User: The target is human growth/differentiation factor 5, a signaling protein involved in skeletal and joint development. What site does my 78-residue minibinder occupy on it?

Target sequence: APLATRQGKRPSKNLKARCSRKALHVNFKDMGWDDWIIAPLEYEAFHCEGLCEFPLRSHLEPTNHAVIQTLMNSMDPESTPPTCCVPTRLSPISILFIDSANNVVYKQYEDMVVESCGCR

Starting binder: SGLTKEELKKEIPKLMYKIFRLLKKLHAEGKDDDGLTEMLIQYAFSFVRMIVAGEPKKEFEKMFEKLQKLLKEVEKLQ

Here is the predicted structure of the unmutated complex.
């Protein structure tokens, strides 16, 4: 029956805000950098936010250490902290800018976009 | 202690902008910048990656100190 399937997807996000990827808009013009960055002047970088509670779901890609730490936290929160919600996959963007020699340069910068989050 | 992580995230771009303006003035006067513009560009993208990675406050404090030193170096060239 569909009721049994839906119990695992309860609408309890307010009470259990689990580790997930959230919007984080980067605007280089707001930073005052549009004098030297030509494009893009803005992009979606995202960030990781949320709780890492036992048990850790597999999509959070925890290490064995993180699973153990999360278990120990569930047993004694005062002695062991939870793991952190952090990026597990990142990707680059390419930026067109004016360099120190006043040349227009198109260069790829690693680790500028969060693709996935997990507990580590 | 001093600024919070969120305050640092706001102050760092302001300081970078100030340094950038001084470097543009230096270039308009035909002066050599001793590689400081390239250093500022590297710091700017590192700062963005620090935000994306969710680095702790301590890393933003280090960046702020680096920028204060960079400002002093640029001011010496004025």
């Amino acid at each position: 029956a569909p009721l049994a399937t839906r119990q695992g997807k309860r609408p309890s996000k307010n009470l259990k805000a689990r580790c997930s990827r959230k919007a984080l808009h980067v605007n280089f013009k707001d930073m005052g950098w549009d004098d030297w960055i030509i494009a893009p002047l803005e992009y979606e970088a995202f960030h990781c936010e949320g709780l890492c509670e036992f048990p850790l779901r597999s999509h959070l890609e925890p290490t064995n250490h993180a699973v153990i730490q999360t278990l120990m936290n569930s047993m004694d929160p005062e002695s062991t902290p939870p793991t952190c919600c952090v990026p597990t996959r990142l990707s680059p963007i390419s930026i067109l800018f004016i360099d120190s020699a006043n040349n227009v340069v198109y260069k790829q910068y690693e680790d500028m976009v969060v693709e996935s989050c997990g507990c580590r | 202690s001093g600024l919070t992580k969120e305050e640092l995230k706001k102050e760092i771009p302001k300081l970078m902008y100030k340094i950038f303006r001084l470097l543009k003035k230096l270039h308009a006067e035909g002066k050599d910048d001793d590689g400081l513009t390239e250093m500022l560009i590297q710091y700017a993208f590192s700062f963005v990656r620090m935000i994306v990675a969710g680095e702790p406050k301590k890393e933003f404090e280090k960046m702020f100190e680096k920028l204060q030193k960079l400002l002093k170096e640029v001011e010496k060239l004025q």

Reply: The site combines a hydrophobic surface, including target Trp33, Trp36, Phe97, Tyr109 and Met112, with polar loop residues such as Asp35, Ser100 and Asp111. The binder's first helix lies along target Met31 to Trp36, while its second runs from target Ser100 across the tryptophans to Met112. All structures and outcomes here are computed predictions, unconfirmed by experiment.

User: What does Gln42Asp do to the binder?

Reply: Gln42, on the second helix, has no consistent partner on the target. The mutant scores about level with the start, which remains the current lead. Asp42 forms a salt bridge with target Lys107, but the attraction may only repay the cost of taking both charges partly out of water.

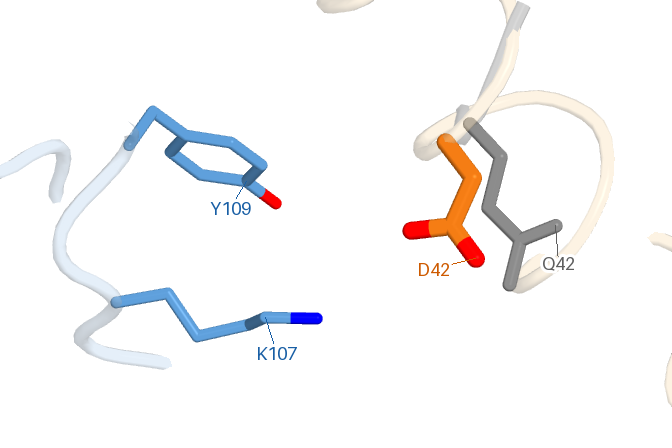
Gln42Asp is shown with the old side chain in gray, the new one in orange, and target Lys107 and Tyr109 in blue. Here and below, any dashes link polar atoms that lie close in one sampled model; some don't hold up in repeat predictions, and the text doesn't count them.

User: What about Ala53Phe?

Reply: Ala53, on the second helix, just grazes target Pro87. The modelled interface deteriorates, and alanine stays. The mutant cannot be placed reliably on the target, so its contacts are unknown. Possibly there is too little room for an aromatic ring.

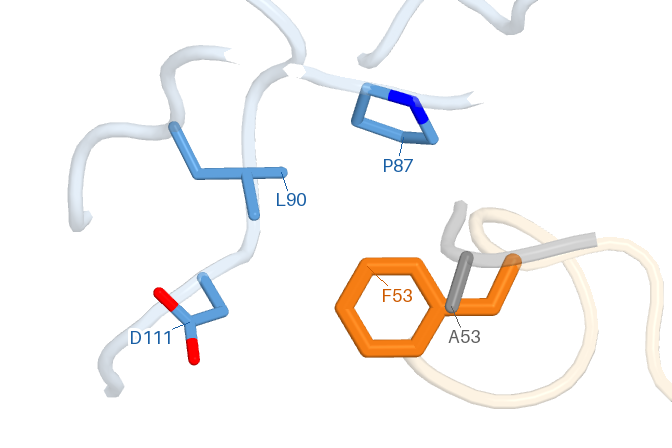
Ala53Phe is shown with target Pro87, Leu90 and Asp111.

User: How do Tyr17Gln and Val52Leu fare together?

Reply: Tyr17, on the first helix, rests against target Gly32, and Val52, on the second, against target Met112. The pair is predicted to be tolerated, without gain, and is not kept. Gln17 hydrogen bonds to target Asp35 and the Gly32 backbone, while the longer Leu52 reaches target Ala45 as well as Met112. Each change could be neutral, or their effects could cancel.

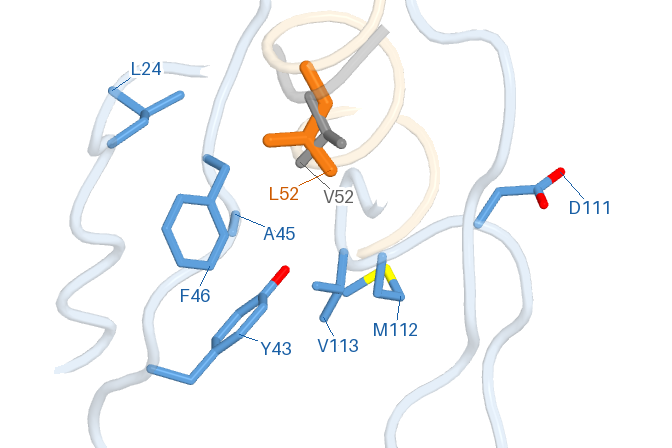
Val52Leu is shown among target residues including Ala45, Asp111 and Met112.

User: And Tyr17His with Asp33Val?

Reply: Tyr17 again starts against target Gly32, while binder Asp33, on the second helix, makes no lasting target contact. This mutant scores above the start and becomes the current lead. His17 keeps the Gly32 contact and adds a hydrogen bond to its backbone. Val33 finds no steady partner, although neighboring binder Asp34 now meets target Ser100. The hydrogen bond may help, but Gln17 makes one too in a mutant with no net gain. Removing a negative charge could also matter, so neither change can take the credit alone.

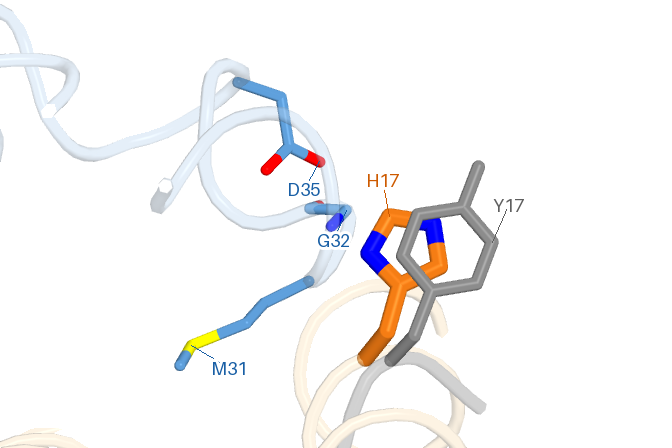
Tyr17His is shown with target Met31, Gly32 and Asp35.

User: What does Gln42Asp do in this background?

Reply: Here Gln42 brushes target Lys107. The modelled interface is essentially as good as before, and the current lead stands. Asp42 has no stable target contact. Polar contacts appear elsewhere, including a salt bridge from binder Arg21 to target Asp35, but bring no net benefit.

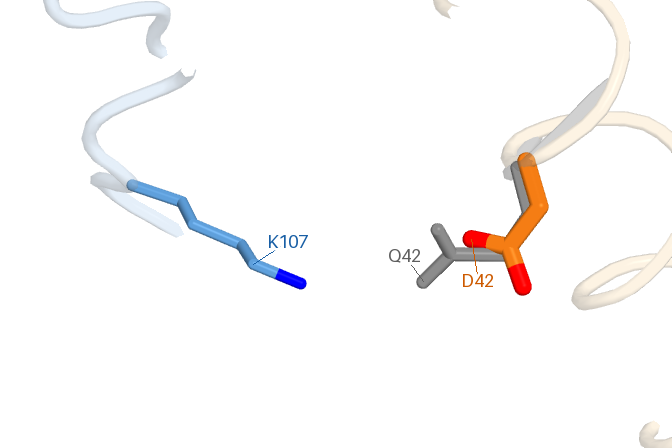
Gln42Asp is shown with target Lys107.

User: What happens with Phe20Leu plus Val52Asn?

Reply: Phe20, on the first helix, lies against target Trp36, and Val52 against target Met112. The pair is predicted to weaken binding greatly and is dropped. No trustworthy arrangement of the complex emerges. Losing the ring beside Trp36 could be costly, as could putting a polar amide against methionine, but this mutant cannot separate the two.

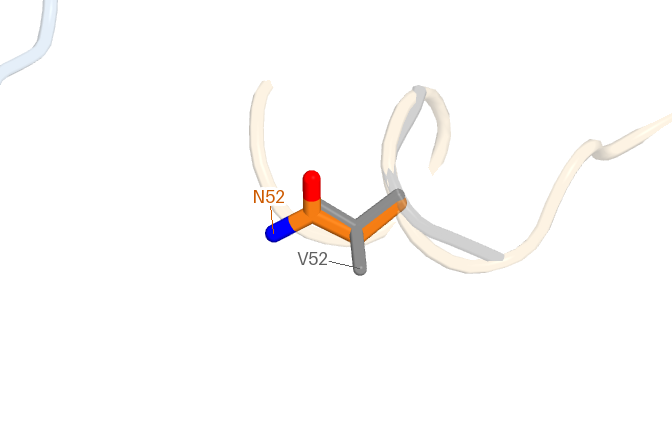
Val52Asn is shown with the old binder overlaid on the new pose and no target residue near enough to draw.

User: How about Thr37Glu?

Reply: Binder Thr37, on the second helix, touches target Ser100. The change is computed to be slightly favorable and joins the current lead. Glu37 hydrogen bonds to both the side chain and backbone of Ser100, and also lies against target Asp99. Its longer reach probably allows those bonds, while repulsion from Asp99 may limit the benefit.

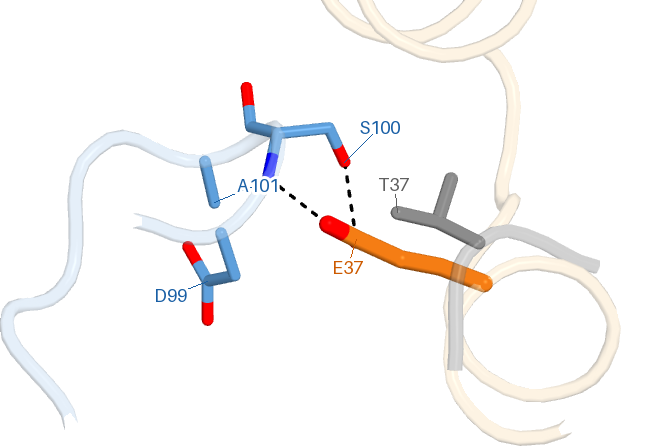
Thr37Glu is shown with target Asp99, Ser100 and Ala101.

User: What does Phe20Ile do?

Reply: Phe20 still leans on target Trp36. Isoleucine is predicted to be tolerated, with no clear advantage, so phenylalanine stays. Ile20 preserves the Trp36 contact, suggesting that a branched hydrophobic side chain can stand in for the aromatic ring.

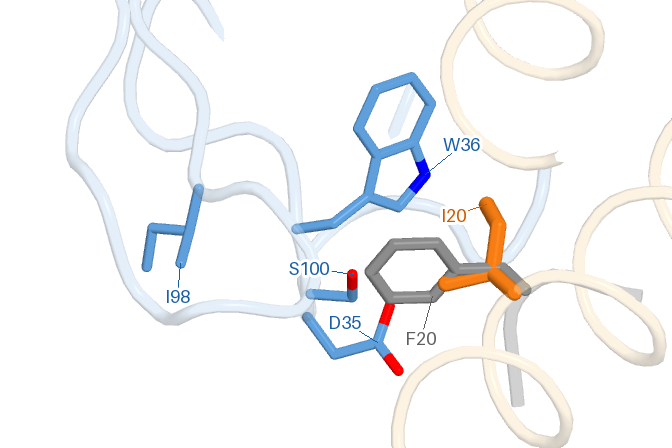
Phe20Ile is shown with target Asp35, Trp36, Ile98 and Ser100.

User: And Phe20Ser?

Reply: This replaces the same ring against target Trp36. The mutant scores far below the current lead and is discarded. Ser20 holds no steady target contact, and further along the helix binder Pro13 loses its contacts with target Met31 and Trp33. Given the isoleucine result, the likely requirement is hydrophobic bulk that keeps the first helix seated. That casts some suspicion on Val52Asn in the earlier pair, although leucine may fit differently from isoleucine.

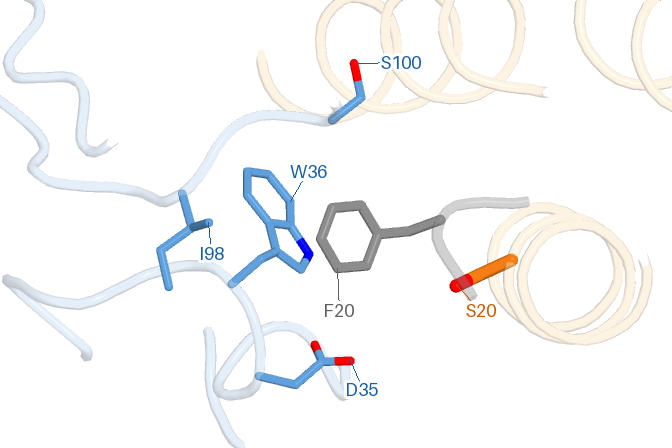
Phe20Ser is shown with target Asp35, Trp36, Ile98 and Ser100.

User: What about Gln42Asp now that the binder has Glu37?

Reply: In the current lead, Gln42 has no regular target partner. The modelled interface improves slightly, and Asp42 is carried forward. It only skims target Lys107, so the contacts do not explain the gain. Since the same change is neutral in two earlier backgrounds, its effect seems marginal or dependent on context.

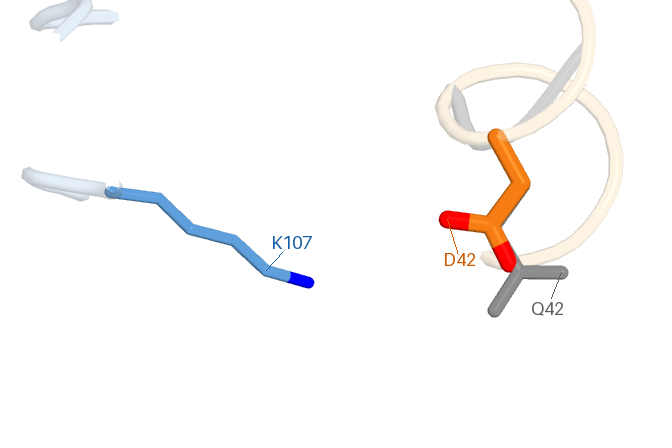
Gln42Asp is shown alongside target Lys107.

User: How does Ile41Phe fare?

Reply: Ile41, on the second helix, sits against target Trp36 and Phe97. The change is computed to be neutral and is not adopted. Phe41 retains both partners and reaches target Asp99, but binder His17 loses its packing and hydrogen bond with target Gly32. The larger ring may trade contact in one place for contact in another.

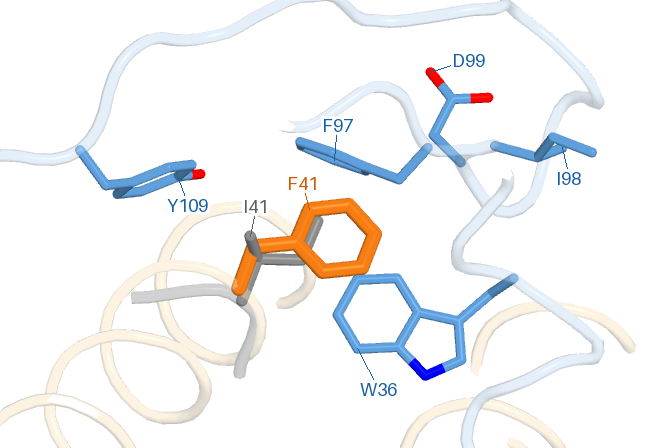
Ile41Phe is shown among target residues including Trp36, Phe97 and Asp99.

User: What about His27Ser?

Reply: His27, on the first helix, contacts target Ser100 and Ala101. The mutant scores about the same as the current lead, which keeps histidine. Ser27 touches only Ser100, and a salt bridge appears between binder Arg21 and target Asp35. The histidine ring seems dispensable beside this loop.

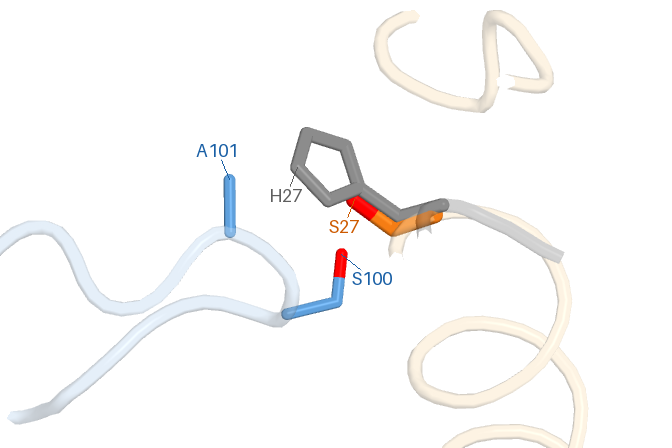
His27Ser is shown with target Ser100 and Ala101.

User: What happens with Met16Ala?

Reply: Met16, on the first helix, presses against target Trp33. The change is predicted to be advantageous, and this mutant becomes the current lead. Ala16 scarcely reaches Trp33, but binder His17 now settles against that tryptophan in place of its packing on target Gly32. Binder Ile41 also loses contact with target Trp36. One plausible reading is that methionine crowds Trp33, and that a small, helix-friendly alanine lets the surrounding residues fit better.

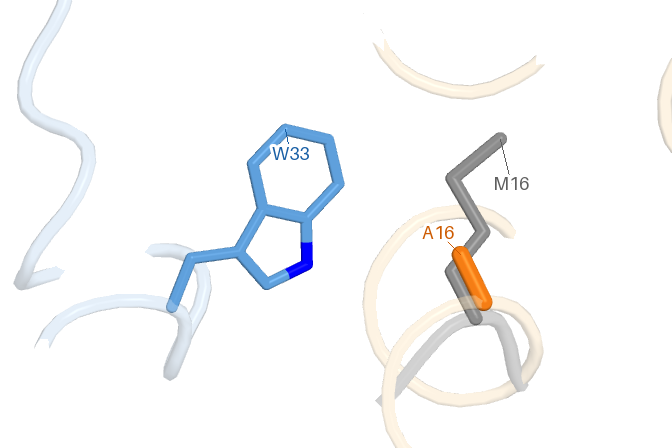
Met16Ala is shown with target Trp33.

User: And Arg21Lys?

Reply: Arg21, on the first helix, forms a salt bridge with target Asp35 in the current lead. Predicted binding is about unchanged, and arginine stays. Lys21 keeps the positive charge but has no persistent target contact, which suggests that this salt bridge contributes little.

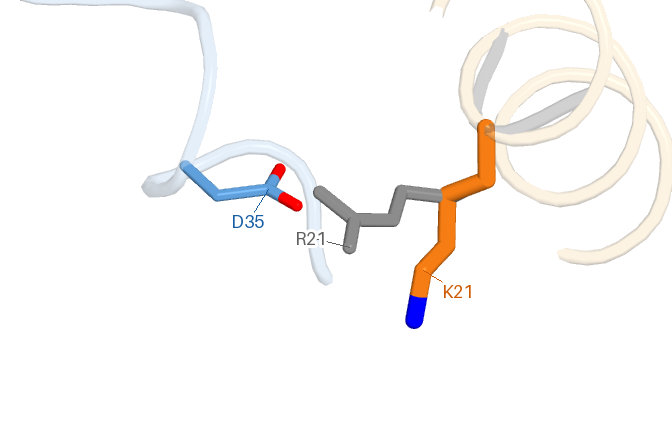
Arg21Lys is shown with target Asp35.

User: What does His17Lys do?

Reply: His17 lies against target Trp33 and Asp35, and hydrogen bonds to Asp35 and the target's Gly32 backbone. The mutant scores level with the current lead, so histidine remains. Lys17 keeps the backbone bond, rests on Gly32 and forms a salt bridge with Asp35. Both side chains can donate hydrogen bonds to this loop, which may explain why they serve about equally well.

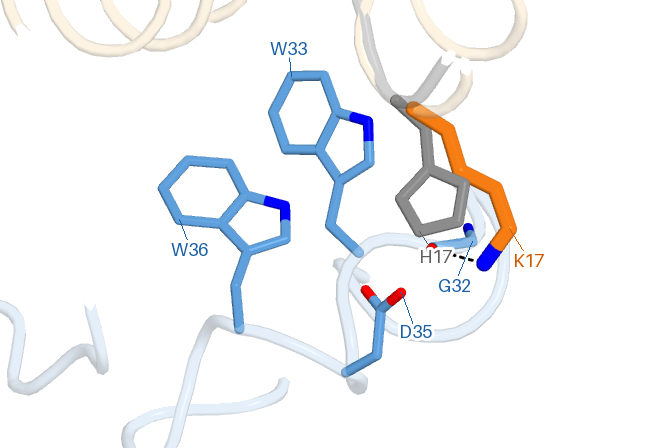
His17Lys is shown with target Gly32, Trp33, Asp35 and Trp36.

User: Which design ranks best overall?

Reply: It is the one carrying Met16Ala, Tyr17His, Asp33Val, Thr37Glu and Gln42Asp. It scores far above the start, and its interface is predicted with confidence.

Final binder: SGLTKEELKKEIPKLAHKIFRLLKKLHAEGKDVDGLEEMLIDYAFSFVRMIVAGEPKKEFEKMFEKLQKLLKEVEKLQ

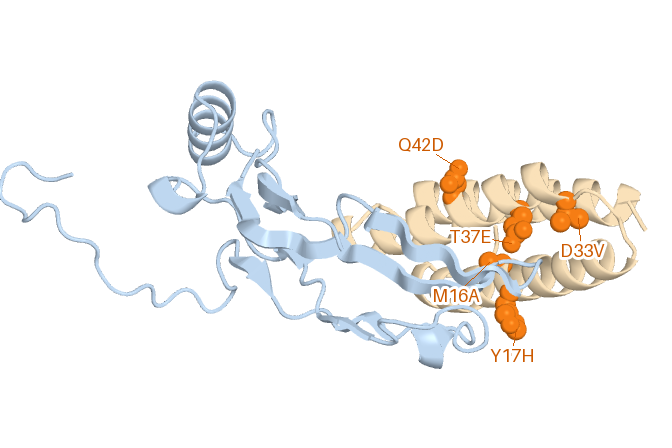
The whole final complex is shown with the target in pale blue, the binder in pale orange, and the side chains that differ from the start as orange spheres.

User: So what does this target want from a binder?

Reply: The predictions favor a hydrophobic face over target Trp33, Trp36 and Met112. On the first helix, binder position 20 needs nonpolar bulk against Trp36, with phenylalanine and isoleucine about equal. Binder Pro13 meets target Met31 and Trp33, and position 16 does better with alanine than methionine. On the second helix, binder Ala44, Phe45 and Val48 cover the tryptophans and Arg49 lies against target Asp111 and Met112, though no mutant tests these positions. Binder position 41 accepts isoleucine or phenylalanine against target Phe97, and Val52 extends the face to target Ala45 and Met112.

Around that core, the predictions favor hydrogen bonds to the target's loops. Glutamate at binder position 37 gives a slight gain beside target Ser100, and histidine or lysine at position 17 suits target Gly32 and Asp35. The benefit of His17 over tyrosine is seen only together with binder Val33. Salt bridges from binder positions 21 and 42 appear to count for little.

The choices to avoid are a small polar residue at binder position 20, a bulky ring at 53, and the combination of Leu20 with Asn52. Added contacts often leave the ranking unchanged, so the predictions favor fitting each side chain to its space while keeping the hydrophobic core covered.